The surface this nanobody covers on 7,8-dihydroneopterin aldolase from Actinomycetes is mostly helical, mixing acidic side chains with small nonpolar ones and bordered by loops. No design here has been made or assayed; the structures and binding effects are all computed.

Target sequence: MGGDVPGTIELKGLTVHGHHGVYENERAQGQAFVVDVSLEVDLQKSIASDEVGDTVHYGELADELAAIVAGEPVKLIETLTSRLLDHCLSSPLVQAATVTVHKPHAPIPHAFGDVAVTLSGRRS

Starting nanobody: QVQLQESGGGLVQPGGSLRLSCAASGLISRIIAMSWYRQAPGKERELVATTFPRSGGTQYADSVKGRFTISRDNAKNTVSLQMNSLKPEDTAVYYCNLADKDSGETENYWGQGTQVTVSS

In silico complex, binder last:
Amino acid sequence: MGGDVPGTIELKGLTVHGHHGVYENERAQGQAFVVDVSLEVDLQKSIASDEVGDTVHYGELADELAAIVAGEPVKLIETLTSRLLDHCLSSPLVQAATVTVHKPHAPIPHAFGDVAVTLSGRRS
Amino acid sequence: QVQLQESGGGLVQPGGSLRLSCAASGLISRIIAMSWYRQAPGKERELVATTFPRSGGTQYADSVKGRFTISRDNAKNTVSLQMNSLKPEDTAVYYCNLADKDSGETENYWGQGTQVTVSS
């Protein structure tokens, strides 16, 4: 066997209050942001060992992503999405990641269901 | 119940270097993130750098990438910011922040700040 067992770890619907946006009331009051993450990870070692240290600990990842969303505001959701993606890719076990940030309560003066930005990246 | 103490600020000439340090003490449960922020007079507080002790990840403001390095001492709950190639625009009060998770809740703690002045 070539040593790889490629798999996907997903964290969906991570909902965090944050203050991102360009408008004063957004930055003062904040709103909910929803984060979806899909990670490409080689699962061979963790399947063999059954040890949490050999895989991505999704509970700890969720806490770290939540800290970014709840942290210092940015103006654009693509900036926030890029920060979350960079964080996912900083883990040495993550080969690629896709991150979506939803801003369902964006201050748009029209009826709409959702606004979201998706970014993907790969460890080179 | 967490206390943060910054040190290492001062006056430095353009092109110079400083190393800031922040020590965390008190009832720490699980550190999620340690960060440096700065606030120049008349400006909003801005994020400078973050480190995530569990994953080892770091993030930097674009204005400091390549010049500043955040690092931590795993044994002491201490975070440092090495600031190289300093510019007058880096003049600010620098604040340490710690995000700690206790019993399912995340609390943010702030230091009192240390002044960095870059001037000839």

Residues are numbered sequentially along each chain. At the start, the binder's Arg30 and Lys101 form salt bridges with the target's Asp63, and its Arg54 with Glu60, while its Phe52 rests against the target's Glu64, Ile68 and His87. Each candidate is compared with the baseline, the best design so far.

What happens with leucine in place of Ile32 in CDR1 and phenylalanine in place of Lys101 in CDR3? The pair is predicted to boost binding and becomes the baseline. Leu32 lies against the target's Asp63 and Ala67, where isoleucine touched Asp63 and Glu64. Phe101 gives up the salt bridge and finds no lasting partner.

The binder also shifts. Its Arg54 switches its salt bridge from Glu60 to Asp63, and its Thr106 and Asn108 reach the target's Ala70. Its Leu47 leaves Glu72, and its Ser55 loses a backbone hydrogen bond to Glu64. Neither substitution can be credited alone.

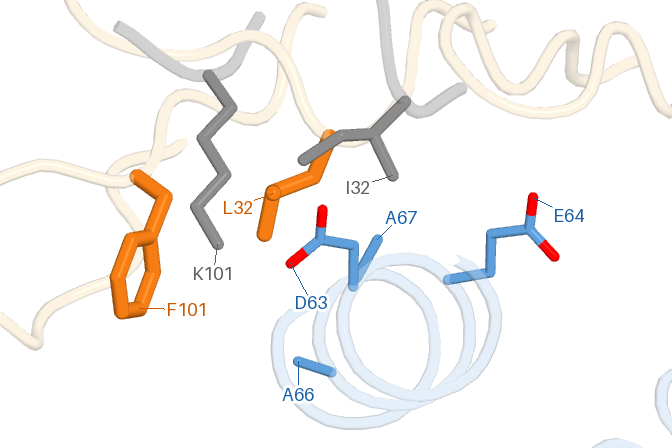
Leu32 and Phe101 with target Asp63, Glu64, Ala66 and Ala67, showing old side chains in gray, new ones in orange and target residues in blue. In every panel, a dashed line is a polar contact in that particular model; only those that persist from model to model count as bonds in the text.

How does alanine fare in place of Thr106 in CDR3? It is strongly disfavored by the calculation. Threonine leaned on the target's Ala70, and now no reliable binding arrangement emerges. A lone methyl group may be too short to keep that contact.

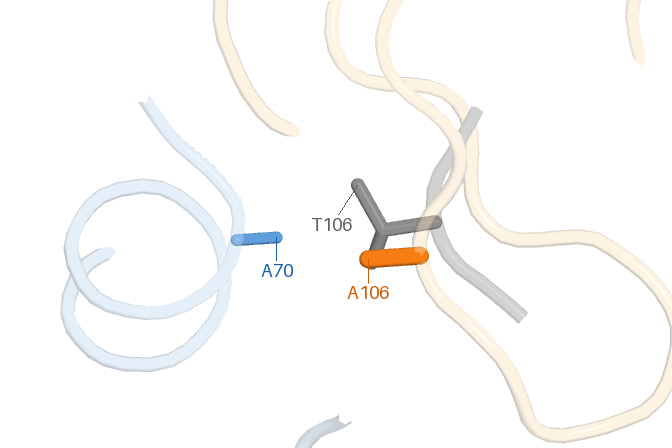
Alanine in place of Thr106, with target Ala70.

What about tyrosine in place of Phe52 in CDR2? This candidate is predicted to bind far worse and has no dependable pose. The phenyl ring sat against the target's Glu64, Ile68 and His87, where there may be no room for an added hydroxyl.

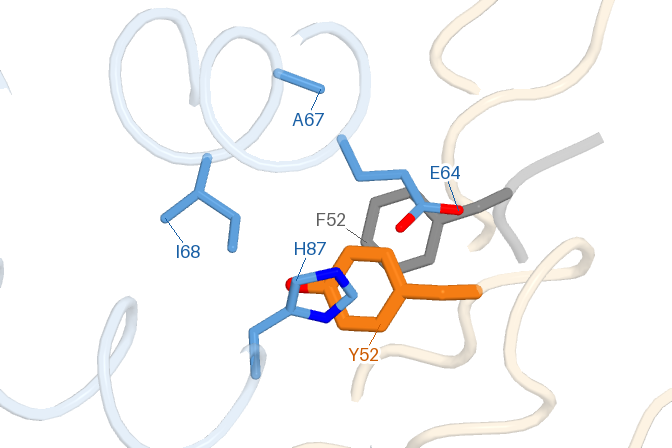
Tyrosine in place of Phe52, with target Glu64, Ala67, Ile68 and His87.

And valine in place of Thr106? The calculation favors it, and it joins the baseline. Valine keeps the contact with the target's Ala70 and has threonine's branched shape, with a methyl replacing the hydroxyl. Taken with the alanine result, this suggests that the spot rewards both bulk and nonpolar character.

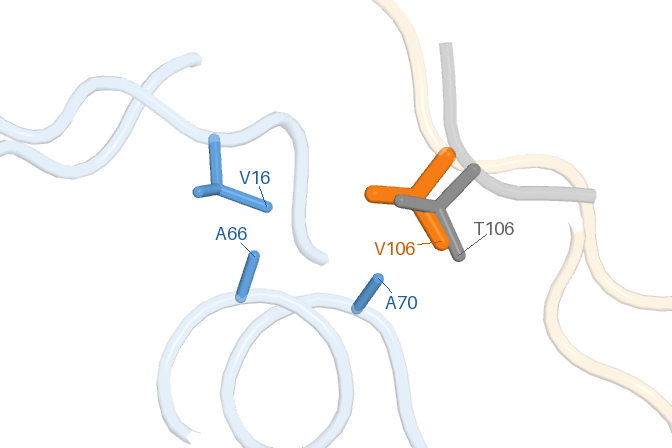
Valine in place of Thr106, with target Val16, Ala66 and Ala70.

What does methionine do in place of Leu32? It is predicted to diminish binding. Both side chains touch the target's Asp63, so the contacts do not explain the loss.

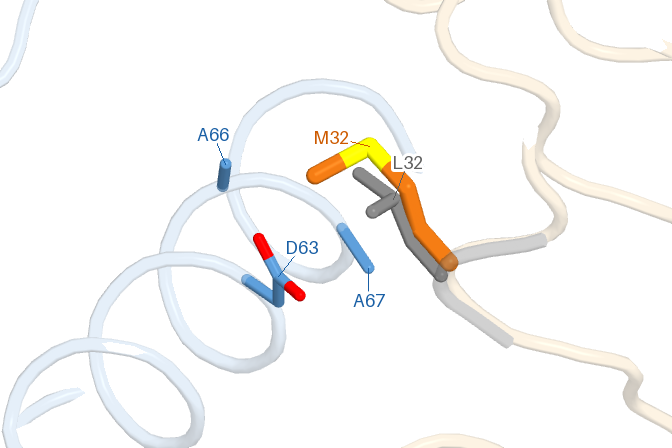
Methionine in place of Leu32, with target Asp63, Ala66 and Ala67.

How does histidine in place of Leu32 compare? It is predicted to be very harmful, although the Asp63 contact survives and the binder's Val106 additionally reaches the target's Ala66. A flat, polar ring may fit here less well than leucine's compact hydrocarbon.

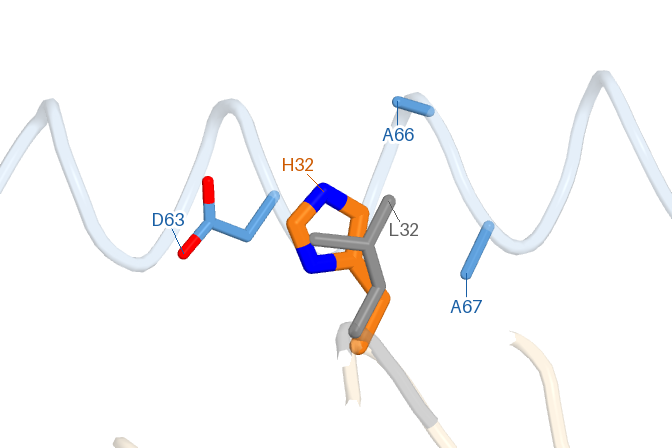
Histidine in place of Leu32, with target Asp63, Ala66 and Ala67.

What follows from asparagine in place of Phe52? The candidate is heavily disfavored by the calculation and cannot be placed with confidence. In the current baseline the ring lies against the target's Glu64 and His87, and a small polar amide probably cannot replace that broad surface.

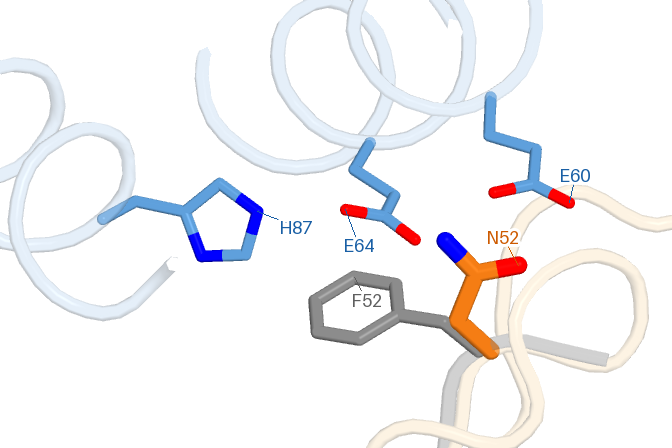
Asparagine in place of Phe52, overlaid on the earlier pose, with target Glu60, Glu64 and His87.

What if isoleucine goes in place of Leu32, and leucine in place of Ser55 in CDR2? Together they are predicted to diminish binding sharply, leaving no trustworthy pose. Leu32 touched the target's Asp63, while Ser55 touched Glu60 and hydrogen-bonded to Glu64. A leucine side chain cannot make that bond, though either substitution could contribute.

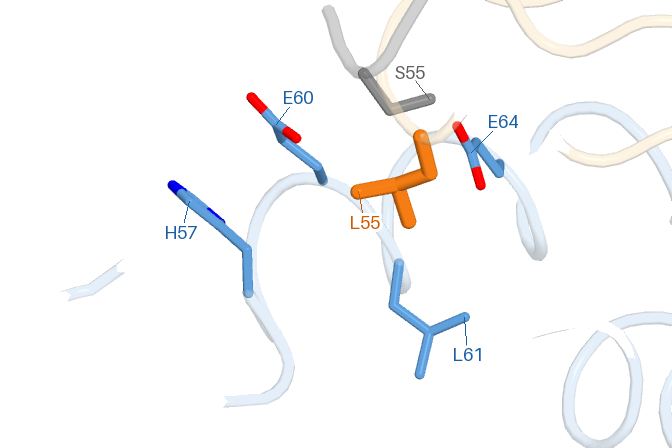
Leucine in place of Ser55, with target His57, Glu60, Leu61 and Glu64.

How does the binder respond to alanine in place of Phe52? It is predicted to bind much worse, and its placement becomes uncertain. Removing the ring presumably leaves a gap beside the target's Glu64 and His87.

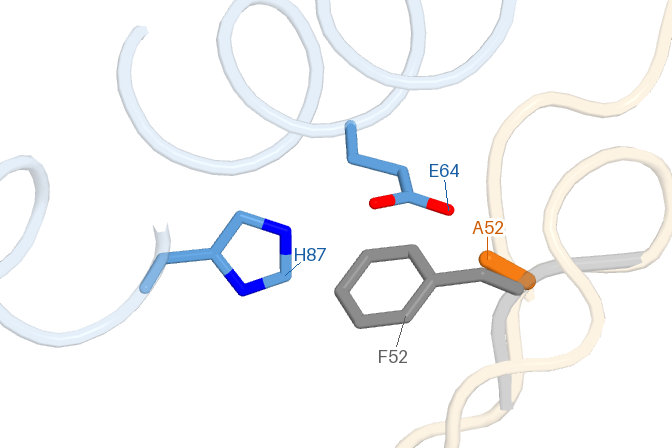
Alanine in place of Phe52, overlaid on the earlier pose, with target Glu64 and His87.

What comes of lysine in place of Leu32 with glutamate in place of Arg54 in CDR2? The combination is predicted to be very harmful and yields no convincing complex. Leu32 touched the target's Asp63, and Arg54 formed a salt bridge with it while lying along Gly59 and Glu60. Glutamate would likely be repelled here, but its effect cannot be separated from the lysine's.

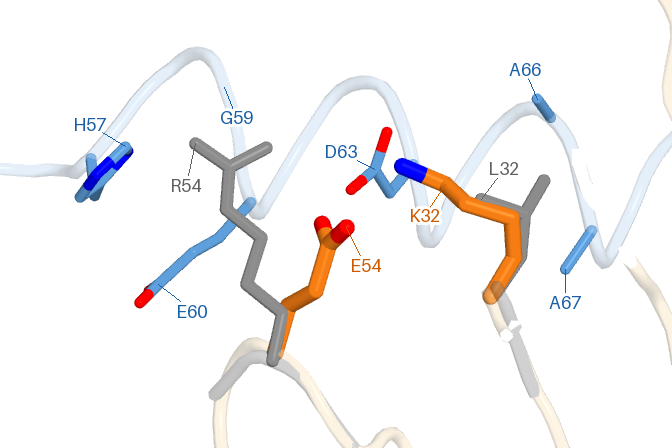
Glu54 and Lys32, overlaid on the earlier pose, with target residues including Gly59, Glu60 and Asp63.

What about valine in place of Arg30 in CDR1 and proline in place of Ser55? The calculation strongly disfavors the pair and settles on no pose. Valine cannot keep arginine's salt bridge to the target's Asp63, nor proline serine's hydrogen bond to Glu64. Either loss might be responsible.

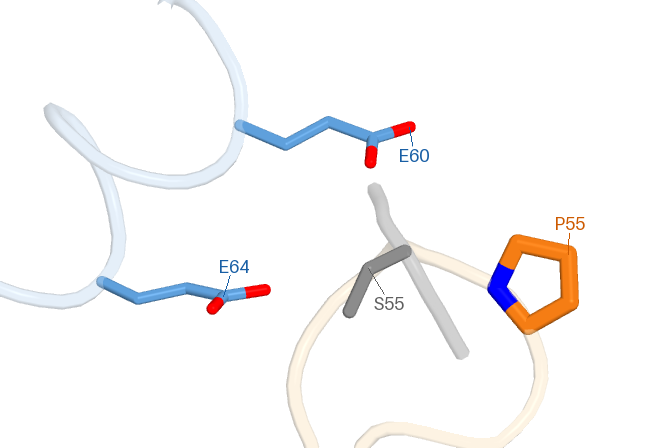
Proline in place of Ser55, overlaid on the earlier pose, with target Glu60 and Glu64.

How do leucine in place of Phe52 and tyrosine in place of Ser55 fare together? This candidate is predicted to bind far worse, without a reliable pose. It removes the ring from the target's Glu64 and His87 and puts a bulky one where serine fitted beside Glu60 and Glu64. Both changes could disturb the fit.

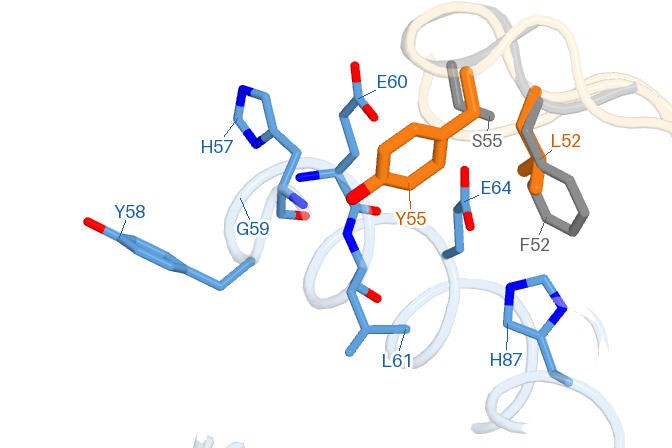
Leu52 and Tyr55, overlaid on the earlier pose, with target residues including Glu60, Glu64 and His87.

What is the effect of valine in place of Phe52? It is predicted to diminish binding greatly. The binder adopts a different pose, with Val52 touching the target's Ser90 instead of Glu64 and His87. Nonpolar character alone seems insufficient.

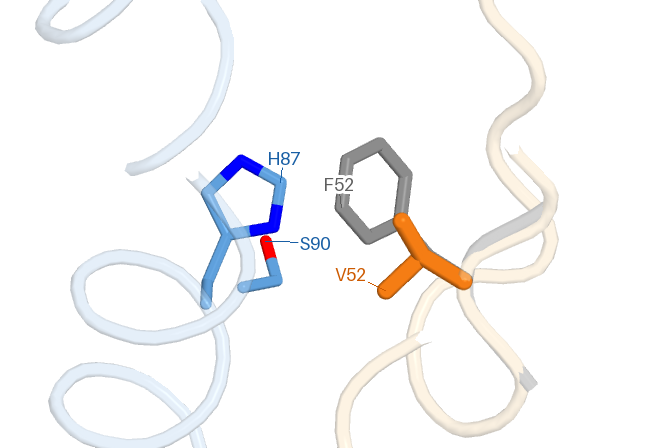
Valine in place of Phe52, with the old binder overlaid on the new pose, and target His87 and Ser90.

And arginine in place of Phe52? It is strongly disfavored by the calculation, and no clear pose replaces the one holding the ring against the target's Glu64 and His87. Despite the nearby acid, this position appears to depend on shape more than charge.

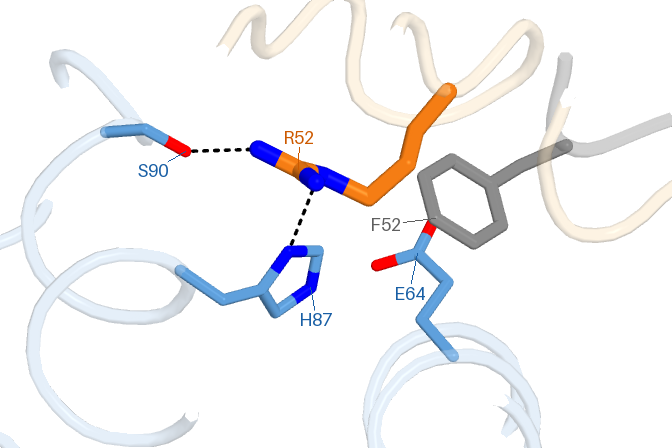
Arginine in place of Phe52, with target Glu64, His87 and Ser90.

What does threonine do in place of Ser55? It is predicted to be harmful. The contact with the target's Glu60 and the hydrogen bond to Glu64 both persist, and the binder's framework Tyr37 even gains a hydrogen bond to the Glu72 backbone. The contacts leave this loss unexplained.

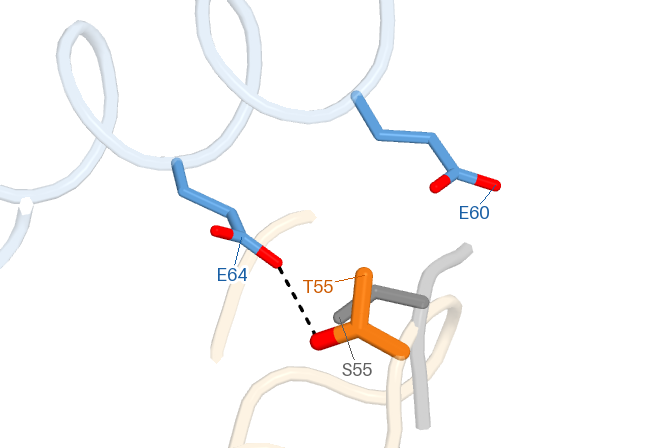
Threonine in place of Ser55, with target Glu60 and Glu64.

How does histidine serve in place of Arg54? The candidate is predicted to bind much worse, with its position on the target unresolved. Shorter and mostly neutral, histidine probably cannot reproduce arginine's reach past the target's Gly59 and Glu60 or its salt bridge to Asp63.

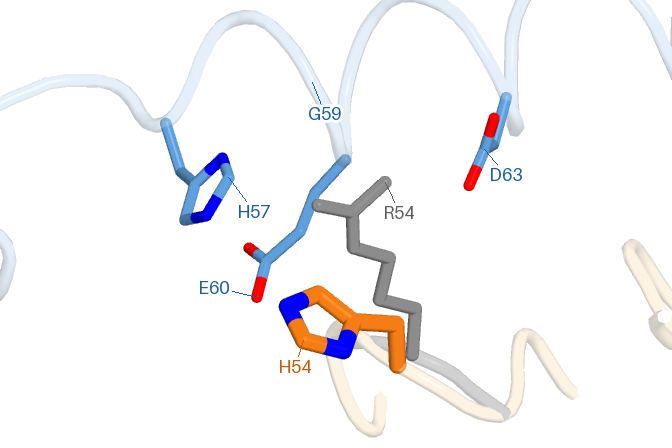
Histidine in place of Arg54, overlaid on the earlier pose, with target His57, Gly59, Glu60 and Asp63.

What changes with leucine in place of Phe101? It is predicted to be harmless but no help, so the baseline keeps phenylalanine. Neither side chain stays in contact with the target, which plausibly explains the indifference.

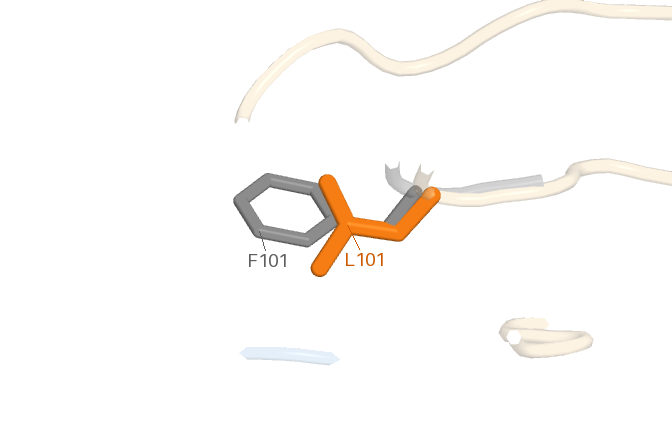
Leucine in place of Phe101, with no target residue near enough to draw.

What happens with arginine in place of Gly57 in CDR2? It is predicted to boost binding and enters the baseline. Glycine had no stable contact. Arginine forms a salt bridge with the target's Glu64, hydrogen-bonds to Ser90 and to both the side chain and backbone of His87, and rests against His87 and Ser91. Its length and several donor groups seem well suited to this polar edge. The binder's Phe52 also regains contact with Ile68.

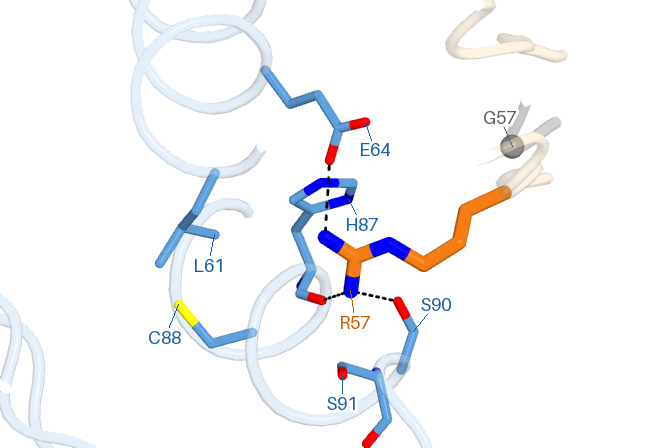
Arginine in place of Gly57, with target residues including Glu64, His87, Ser90 and Ser91.

This candidate, carrying Leu32, Arg57, Phe101 and Val106, is the best overall. It is predicted to bind far better than the starting nanobody, though its modelled interface is only moderately confident.

Final sequence: QVQLQESGGGLVQPGGSLRLSCAASGLISRILAMSWYRQAPGKERELVATTFPRSGRTQYADSVKGRFTISRDNAKNTVSLQMNSLKPEDTAVYYCNLADFDSGEVENYWGQGTQVTVSS

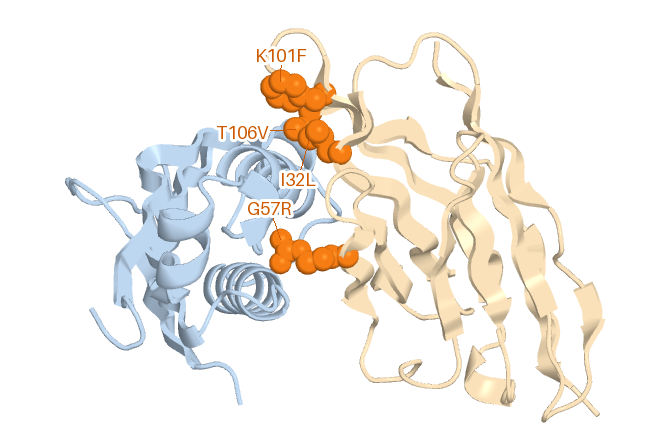
The final complex, with the target in pale blue, the binder in pale orange and side chains that differ from the start as orange spheres.

What, then, does this target want from a binder? The predictions favor positive charge facing its acidic helix, with binder Arg30 and Arg54 at Asp63 and Arg57 at Glu64, although Arg30 was never changed alone. They favor phenylalanine at binder position 52, against the target's Glu64, Ile68 and His87, and a small serine at 55, hydrogen-bonded to Glu64. Compact nonpolar side chains suit the target's alanines: leucine at 32 beside Ala67, and valine at 106 on Ala66 and Ala70. Binder Tyr37 and Arg45 add contacts with Glu72, and position 101 accepts phenylalanine or leucine.

The predictions argue against replacing Phe52, even with tyrosine, or giving up the arginine at 54. They also discourage enlarging Ser55, trimming position 106 to alanine, and putting methionine or histidine at 32.